# Shaping a minibinder against a DUF2513 protein

The target was a DUF2513 domain-containing protein from Celeribacter halophilus, and the binder a 64-residue minibinder.

Target sequence: MKRDPQIVRKILLEMETSEVNHFEEKLAIRGVLSKADTEQGKQNRTRAEHIRWMMDEGLIGMVPGSDVHVRVTAKGCDFLDAVRNDKIWKRTLDKLKVVGGEASLDVIKSIASKILLSVIESGLNQ

Starting binder: SPPSVTVRAGDREFTLTPSSSEAEIAEAARALAEALYRGEQTRIRSEGKSDAILRELYRLLEAQ

This is the structural model for those sequences.
């Protein structure tokens, strides 16, 4: 799976504005899931794989006492707060290109947070 | 929010509630399985305390 931080950000924005239950990871793993080679099939699997990655990183978690509901964790909320602004996000992605390769979500959040602090320190009247 | 689960399976859409029969939930599960097999659009969204509905939907989906 190719990891795409833009998909992570999109999913968090979606979950922030709606009460969404995400079984897409489970749908991708199901024994009846076909190897369909359509664009929609690839998108379905990609989205489910990103939800799994976000759960592994602790941005999304199971609701305590539930085996069916997920929620955005405090860590997920903190990540979204750092990357929500489009200008901060674009600058974050630009810095990731300079570093090269894939970065963990923790590293991405740290970069975004530092950019946000830098903007605050320089005065936000632009 | 009142408990509900919306299921999209390709061009089909189901709204499941606590009053939905097992047969209705099974048909939604069948539609999901068929859509996944064909690589069509699928989505599950829920509102409120929908645990029982989701658990039954997933159980029936796995039985496909």
């Amino acid at each position: 799976m190719k990891r795409d931080p833009q998909i992570v950000r999109k999913i968090l924005l979606e979950m922030e504005t709606s009460e969404v239950n995400h079984f897409e990871e489970k749908l991708a793993i199901r024994g009846v899931l076909s190897k369909a080679d359509t664009e929609q099939g690839k998108q379905n699997r990609t989205r489910a794989e990103h939800i799994r990655w976000m759960m592994d990183e602790g941005l999304i978690g199971m609701v305590p006492g539930s085996d069916v509901h997920v929620r955005v964790t405090a860590k997920g909320c903190d990540f979204l707060d750092a990357v929500r602004n489009d200008k901060i996000w674009k600058r974050t992605l630009d810095k990731l290109k300079v570093v090269g390769g894939e970065a963990s979500l923790d590293v991405i959040k740290s970069i975004a947070s530092k950019i946000l602090l830098s903007v605050i320190e320089s005065g936000l009247n632009q | 929010s009142p408990p509900s689960v919306t299921v999209r399976a390709g061009d089909r859409e189901f709204t499941l509630t606590p009053s939905s029969s097992e047969a209705e939930i099974a048909e939604a599960a069948r539609a999901l399985a068929e859509a996944l097999y064909r690589g069509e659009q699928t989505r599950i969204r829920s509102e409120g305390k929908s645990d029982a509905i989701l658990r039954e939907l997933y159980r029936l989906l796995e039985a496909q």

The target's site combined a helical stretch, carrying Phe23, Glu24, Lys26, Leu27 and Arg30, with loops that included Val32 to Ala36 and Ser66 to His69. The starting binder faced it with both helices, its third strand and a connecting loop. All structures and changes in binding described here came from computation, not experiment.

## Candidate 1

With Gly39 changed to Tyr and Ser50 to Phe, predicted affinity was lower. The backbone of Gly39, in a binder loop, had hydrogen-bonded to target Thr38 and Gly41, while Ser50 only grazed target His69. The variant could not be placed reliably. Glycine allows backbone shapes that tyrosine resists, which may have mattered, though either replacement could have been responsible.

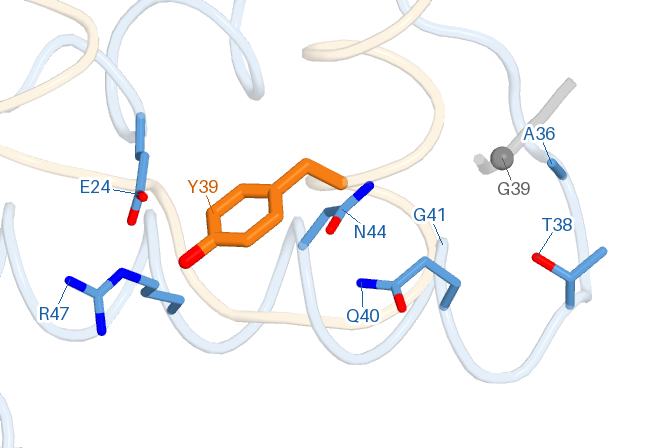
Gly39 to Tyr, laid onto the earlier pose, with the old residue gray, the new one orange and target residues including Thr38 and Gly41 blue. The close-ups each come from a single predicted structure, whose polar contacts are dashed; a bond that most other predictions lack is treated as absent in the text.

## Candidate 2

With Asp51 to Ser and Glu62 to Arg, both in the second helix, the binder's modelled hold loosened. Asp51 had hydrogen-bonded to target Ser66 and His69, and Glu62 lay at the edge of target Arg30. No dependable pose emerged. Serine may have been too short for those bonds, and arginine may have repelled Arg30.

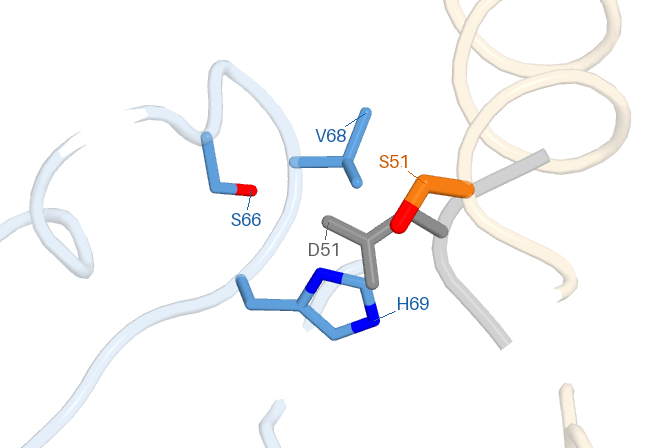
Asp51 to Ser beside target Ser66, Val68 and His69.

## Candidate 3

The combination of Leu36 to Met, Tyr37 to Asp and Tyr58 to Met was predicted to favor binding. In the second helix, Tyr58 had rested on target Lys26, whereas Met58 lay against target Phe23, Leu27 and Arg30, a plausible home for a flexible, nonpolar chain. In the first helix, Met36 kept leucine's contact with target Leu33 but not those with Arg30 and Ser34, and position 37 stayed peripheral. Their separate contributions were unresolved here, and all three were carried forward in the best design so far.

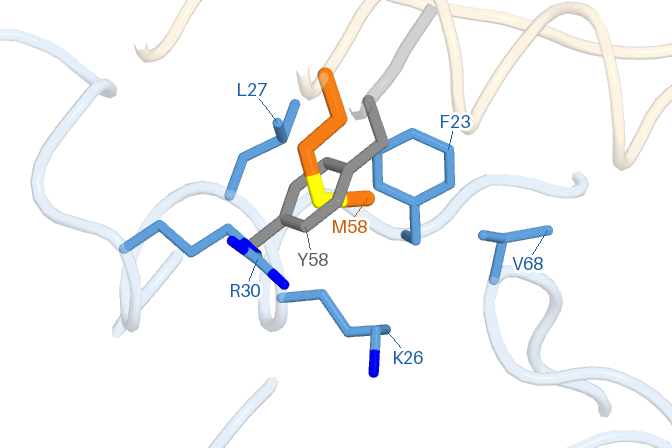
Tyr58 to Met among target Phe23, Lys26, Leu27 and Arg30.

## Candidate 4

Once Arg38 to Ala and Gly48 to Asp were in the sequence, expected affinity fell. Neither Arg38, in the first helix, nor Gly48, in a loop, had touched the target consistently, and the variant's placement was uncertain. The contacts did not explain the loss.

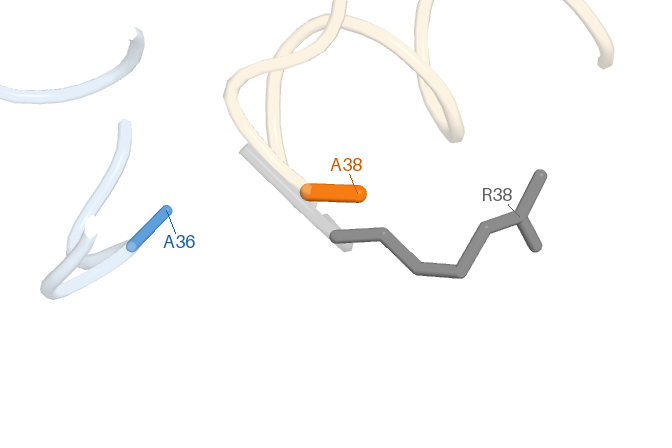
Arg38 to Ala, with target Ala36.

## Candidate 5

With Leu54 to Ala and Glu62 to Arg, the computed grip weakened. Leu54, in the second helix, had nestled against target Phe23, Val68 and His69, and binder Glu62 by now formed a salt bridge with target Arg30. Without a trustworthy new pose, the likely costs could only be inferred: less nonpolar surface from alanine, and charge repulsion from arginine.

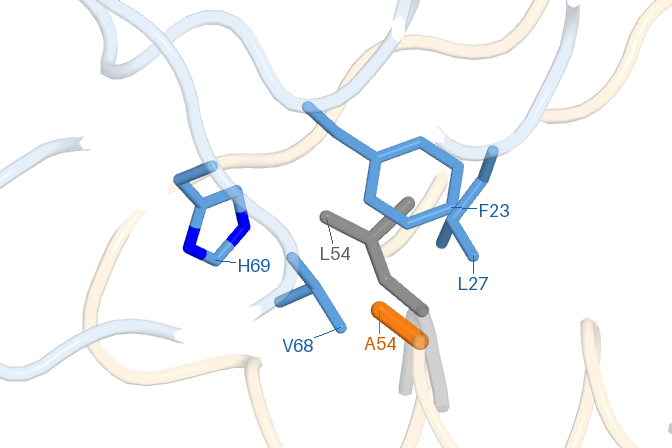
Leu54 to Ala near target Phe23, Val68 and His69.

## Candidate 6

Together, Leu54 to Met, Leu61 to Glu and Glu62 to Tyr were unfavorable for predicted binding. Leu61 had covered target Leu27 and Val32, greasy neighbors poorly suited to a carboxylate. Tyrosine could not maintain the salt bridge to target Arg30, and methionine reshaped the side chain facing target Phe23. Any of these might have hurt, and no clear binding arrangement was found.

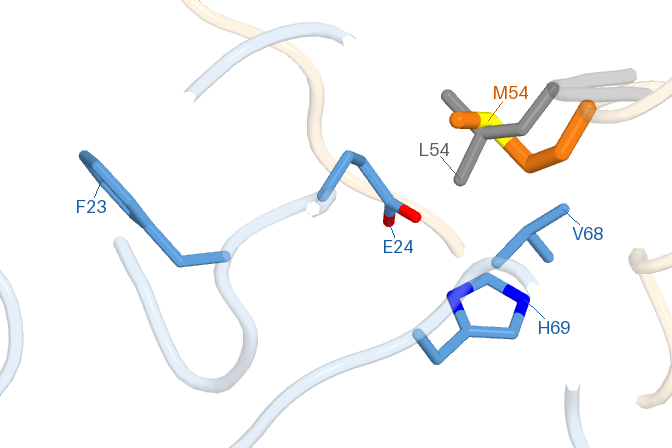
Leu54 to Met beside target Phe23, Glu24, Val68 and His69.

## Candidate 7

After Arg45 to Thr, Asp51 to Val and Glu62 to Tyr, predicted affinity was far lower. Arg45, on the third strand, had leaned on target Val20. Valine's side chain could not repeat Asp51's hydrogen bond to target Ser66, and tyrosine removed the charge facing target Arg30. These losses may have added up, although the complex was too uncertain to inspect.

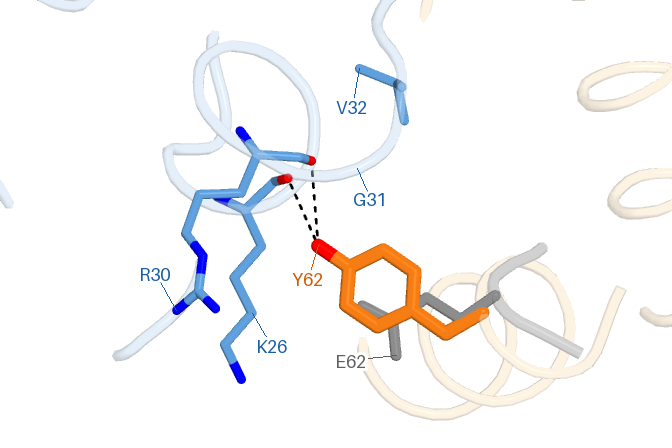
Glu62 to Tyr near target Lys26, Arg30 and Val32.

## Candidate 8

With Arg45 to Tyr and Asp51 to His, the binder's expected hold slackened. Rings replaced the arginine beside target Val20 and the small acid bonded to target Ser66, and the model settled on no convincing pose. Histidine can form hydrogen bonds, but perhaps not with aspartate's geometry; its effect could not be separated from tyrosine's.

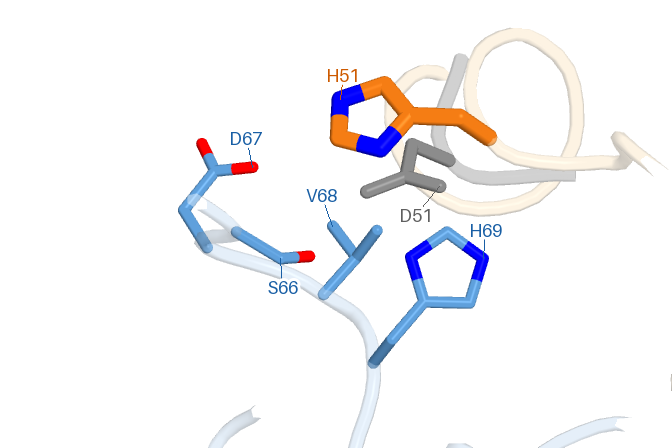
Asp51 to His beside target Ser66, Asp67, Val68 and His69.

## Candidate 9

Met58 to Ile, on its own, was computed to be unfavorable for binding. Methionine had reached target Phe23, Leu27 and Arg30, while the isoleucine variant had no reliable placement. Since both residues are hydrophobic, shape probably mattered: isoleucine is shorter and branches next to the backbone, leaving it less able to adapt.

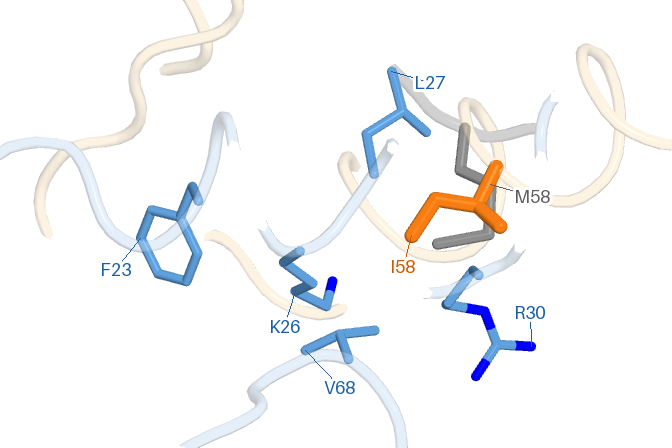
Met58 to Ile among target Phe23, Leu27 and Arg30.

## Candidate 10

Once Lys49 to Pro was in place, predicted affinity was higher. Neither residue made lasting contact from this loop, but binder Met36 gained a backbone hydrogen bond to target Ser34, and binder Arg55 settled against target Val68. Proline restricts the backbone and may have steadied the approach to the second helix. The replacement was kept.

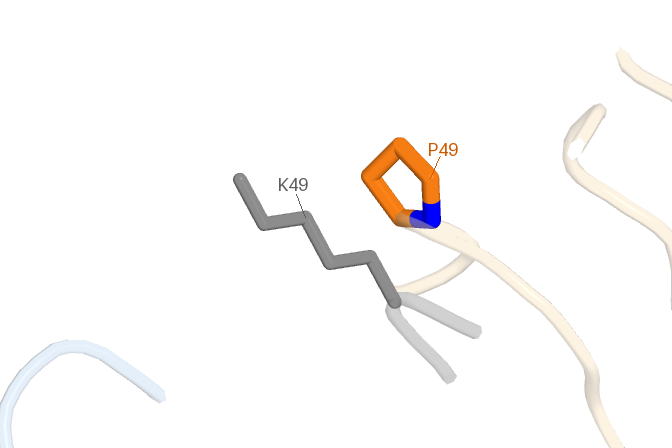
Lys49 to Pro, with no target residue close enough to draw.

## Candidate 11

With Leu61 to Phe and Glu62 to Ala, the modelled hold on the target loosened. Phe61 kept target Leu27, left Val32 and reached Phe23, Lys26 and Arg30, while Ala62 gave up the salt bridge to Arg30. Binder Met36 also lost target Val32, although binder Gly39 and Glu40 gained backbone hydrogen bonds. The new contacts apparently did not repay the lost charge pair and packing.

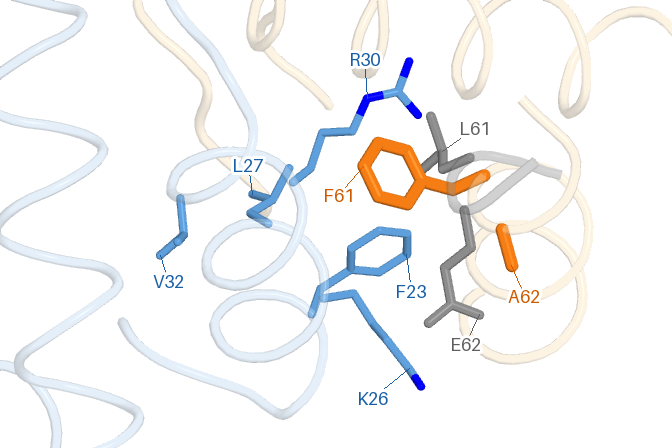
Leu61 to Phe and Glu62 to Ala, with target Phe23, Leu27, Arg30 and Val32.

## Candidate 12

Phe14 to Leu with Ala52 to Glu was favorable for predicted binding. These positions, on the second strand and second helix, had no persistent target contact before or after, so the interface offered no explanation. Both replacements joined the best design so far.

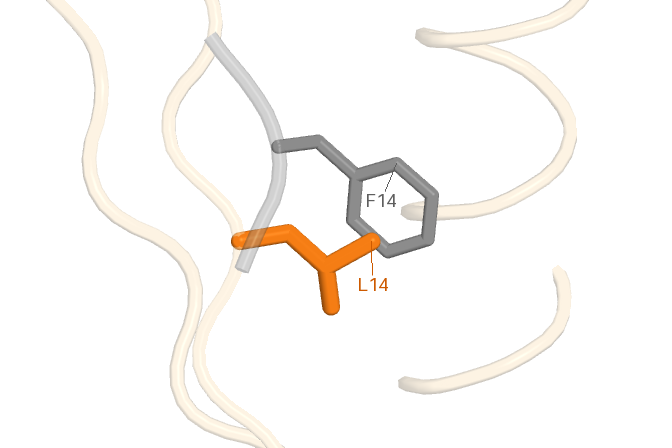
Phe14 to Leu, with no target residue within drawing range.

## Candidate 13

With Glu40 changed to Arg, computed affinity dropped sharply. This loop glutamate had merely brushed target Gln40. Arginine made a backbone hydrogen bond to target Asn44, and binder Gly39 gained one to target Thr38. However, binder Gln41 lost its bond to target Gln40, binder Arg55 left target Val68, and binder Met58 left target Leu27. The loop may have engaged at the expense of more valuable helix packing.

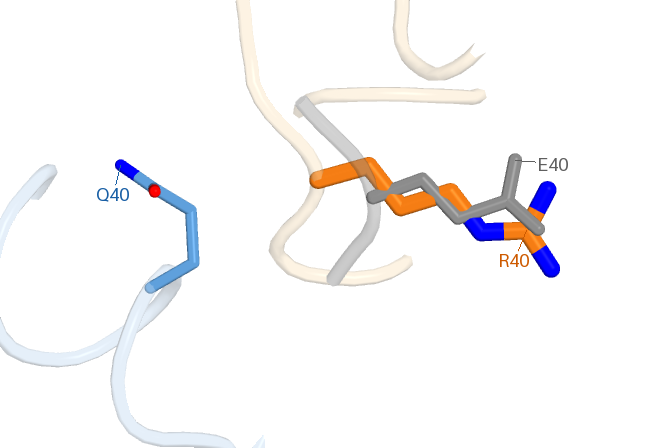
Glu40 to Arg near target Gln40.

## Candidate 14

With Glu13 to Arg and Glu47 to Ser, the predicted grip tightened. Neither strand position contacted the target steadily in either form, but the salt bridge to target Glu24 passed from binder Arg43 to Arg45. A less negative sheet may have suited that acidic part of the target, though the evidence was indirect. Both replacements were retained.

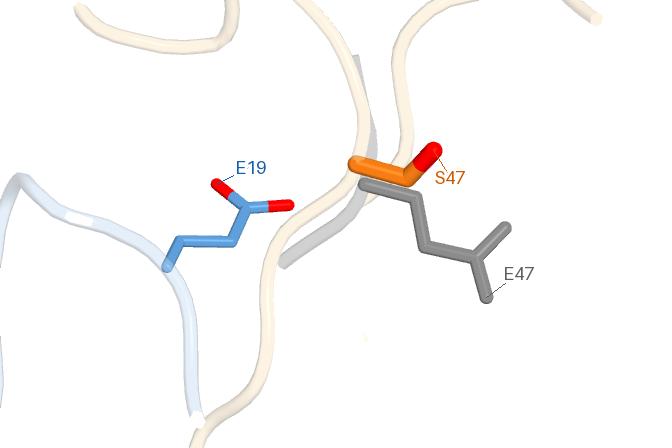
Glu47 to Ser, with target Glu19.

## Candidate 15

Thr42 to Arg with Leu61 to Trp was predicted to be strongly unfavorable. On the third strand, Arg42 turned a glancing contact with target Glu24 into a salt bridge, but binder Ile44 lost its packing and backbone hydrogen bond there. Trp61 kept target Leu27 and exchanged Val32 for Phe23. Despite gains elsewhere along the second helix, the larger side chains may have displaced better interactions.

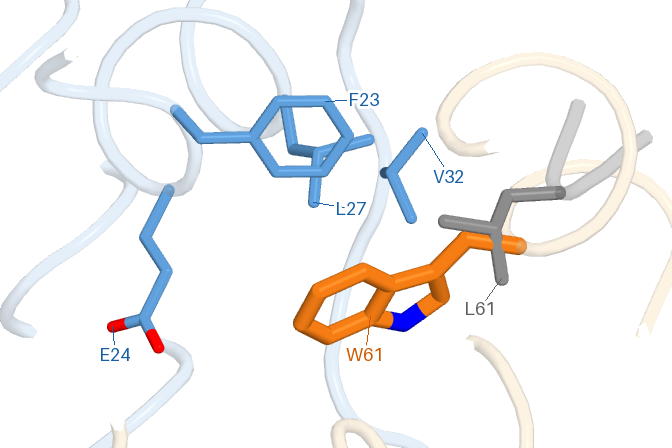
Leu61 to Trp among target Phe23, Glu24, Leu27 and Val32.

## Candidate 16

Once Gly39 to His, Thr42 to Ile and Asp51 to Asn were introduced, expected affinity was much lower. Gly39 and Thr42 had only skimmed the target. Asp51 had bonded to target Ser66 while sitting near the like charge of target Asp67. Asparagine should have eased that repulsion, yet no credible pose resulted. A weaker hydrogen bond or a crowded loop was possible, but neither was isolated.

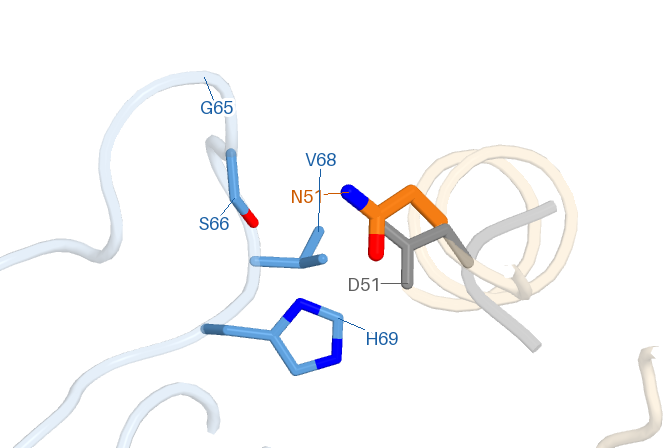
Asp51 to Asn beside target Ser66, Val68 and His69.

## Candidate 17

With Arg55 to Lys, the binder's computed hold weakened. From the second helix, both side chains formed a salt bridge with target Asp67 and lay against target Val68, so the contacts left the result unexplained. Arginine's broader charged group may have paired better with the carboxylate.

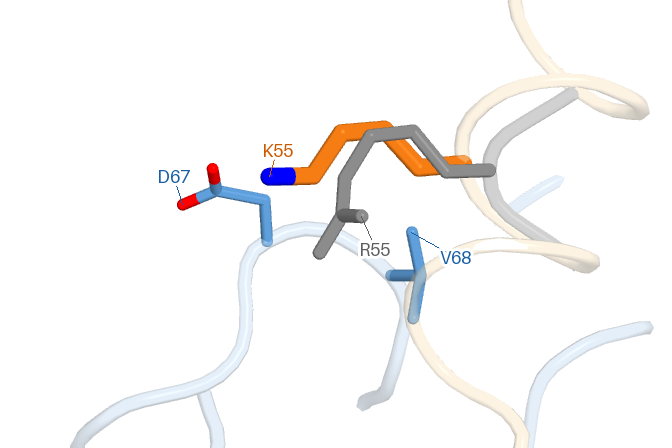
Arg55 to Lys beside target Asp67 and Val68.

## Candidate 18

Ile44 to Lys was highly unfavorable for modelled binding. From the third strand, isoleucine had pressed against target Phe23 and Glu24, with a backbone hydrogen bond to the latter. The variant could not be positioned with confidence. Even with an acid nearby, a charged chain was probably a poor substitute for compact nonpolar packing against the aromatic ring.

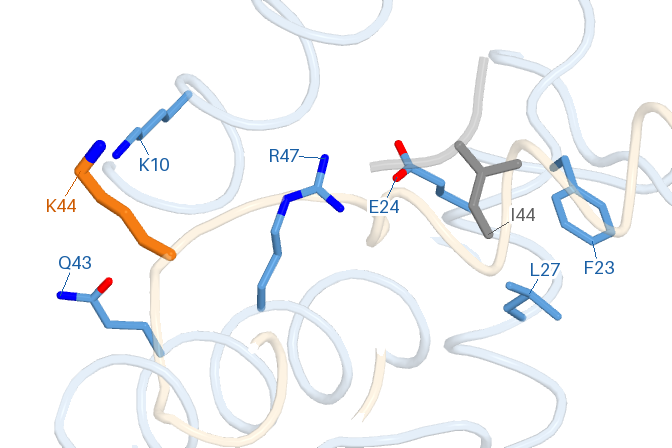
Ile44 to Lys, laid onto the earlier pose, with target residues including Phe23, Glu24 and Leu27.

## Candidate 19

After Met58 to Tyr, predicted affinity was far lower. Methionine had fitted among target Phe23, Leu27 and Val68, and restoring the starting tyrosine left no well-defined pose. Its rigid ring probably suited this space poorly. As with isoleucine, the result pointed to a preference for a slender, flexible chain.

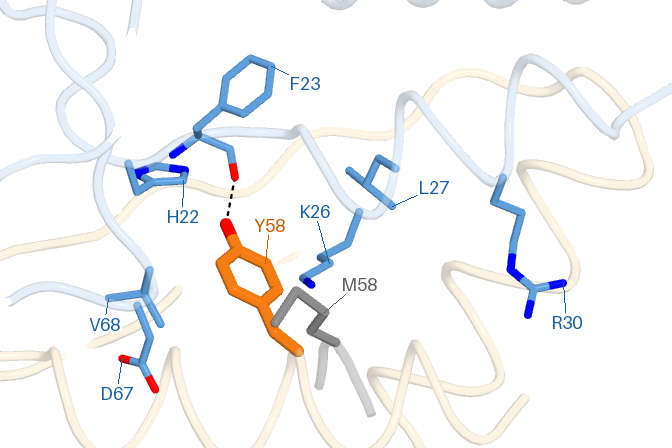
Met58 to Tyr among target Phe23, Lys26, Leu27 and Val68.

## What the target wanted

The best design overall was candidate 14, predicted to bind far better than the start and modelled with a confident interface. It carried Glu13 to Arg, Phe14 to Leu, Leu36 to Met, Tyr37 to Asp, Glu47 to Ser, Lys49 to Pro, Ala52 to Glu and Tyr58 to Met.

Final binder: SPPSVTVRAGDRRLTLTPSSSEAEIAEAARALAEAMDRGEQTRIRSSGPSDEILRELMRLLEAQ

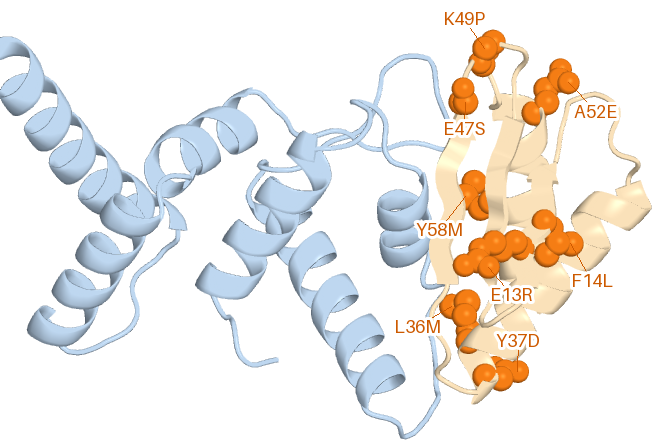
The final complex, with the target pale blue, the binder pale orange and side chains that differ from the start as orange spheres.

The predictions favored a nonpolar center of moderately sized side chains: binder Ile44, Leu54 and Met58 around target Phe23, binder Leu61 on target Leu27 and Val32, and binder Met36 along target Val32 to Ser34. Single replacements gave the clearest support for isoleucine at 44 and methionine at 58.

Around that center, they favored matched polar partners: binder Arg45 with target Glu24, binder Asp51 with target Ser66, binder Arg55 with target Asp67, and binder Glu62 with target Arg30. Of these, only Arg55 was tested alone. Proline at binder position 49 helped without any steady contact.

The predictions argued against lysine at 44 or 55, isoleucine or tyrosine at 58, and arginine at 40. Less directly, they discouraged aromatic or acidic residues at 61 and removal of the acids at 51 and 62. Candidates that gained loop hydrogen bonds while giving up established nonpolar packing were predicted to bind more weakly.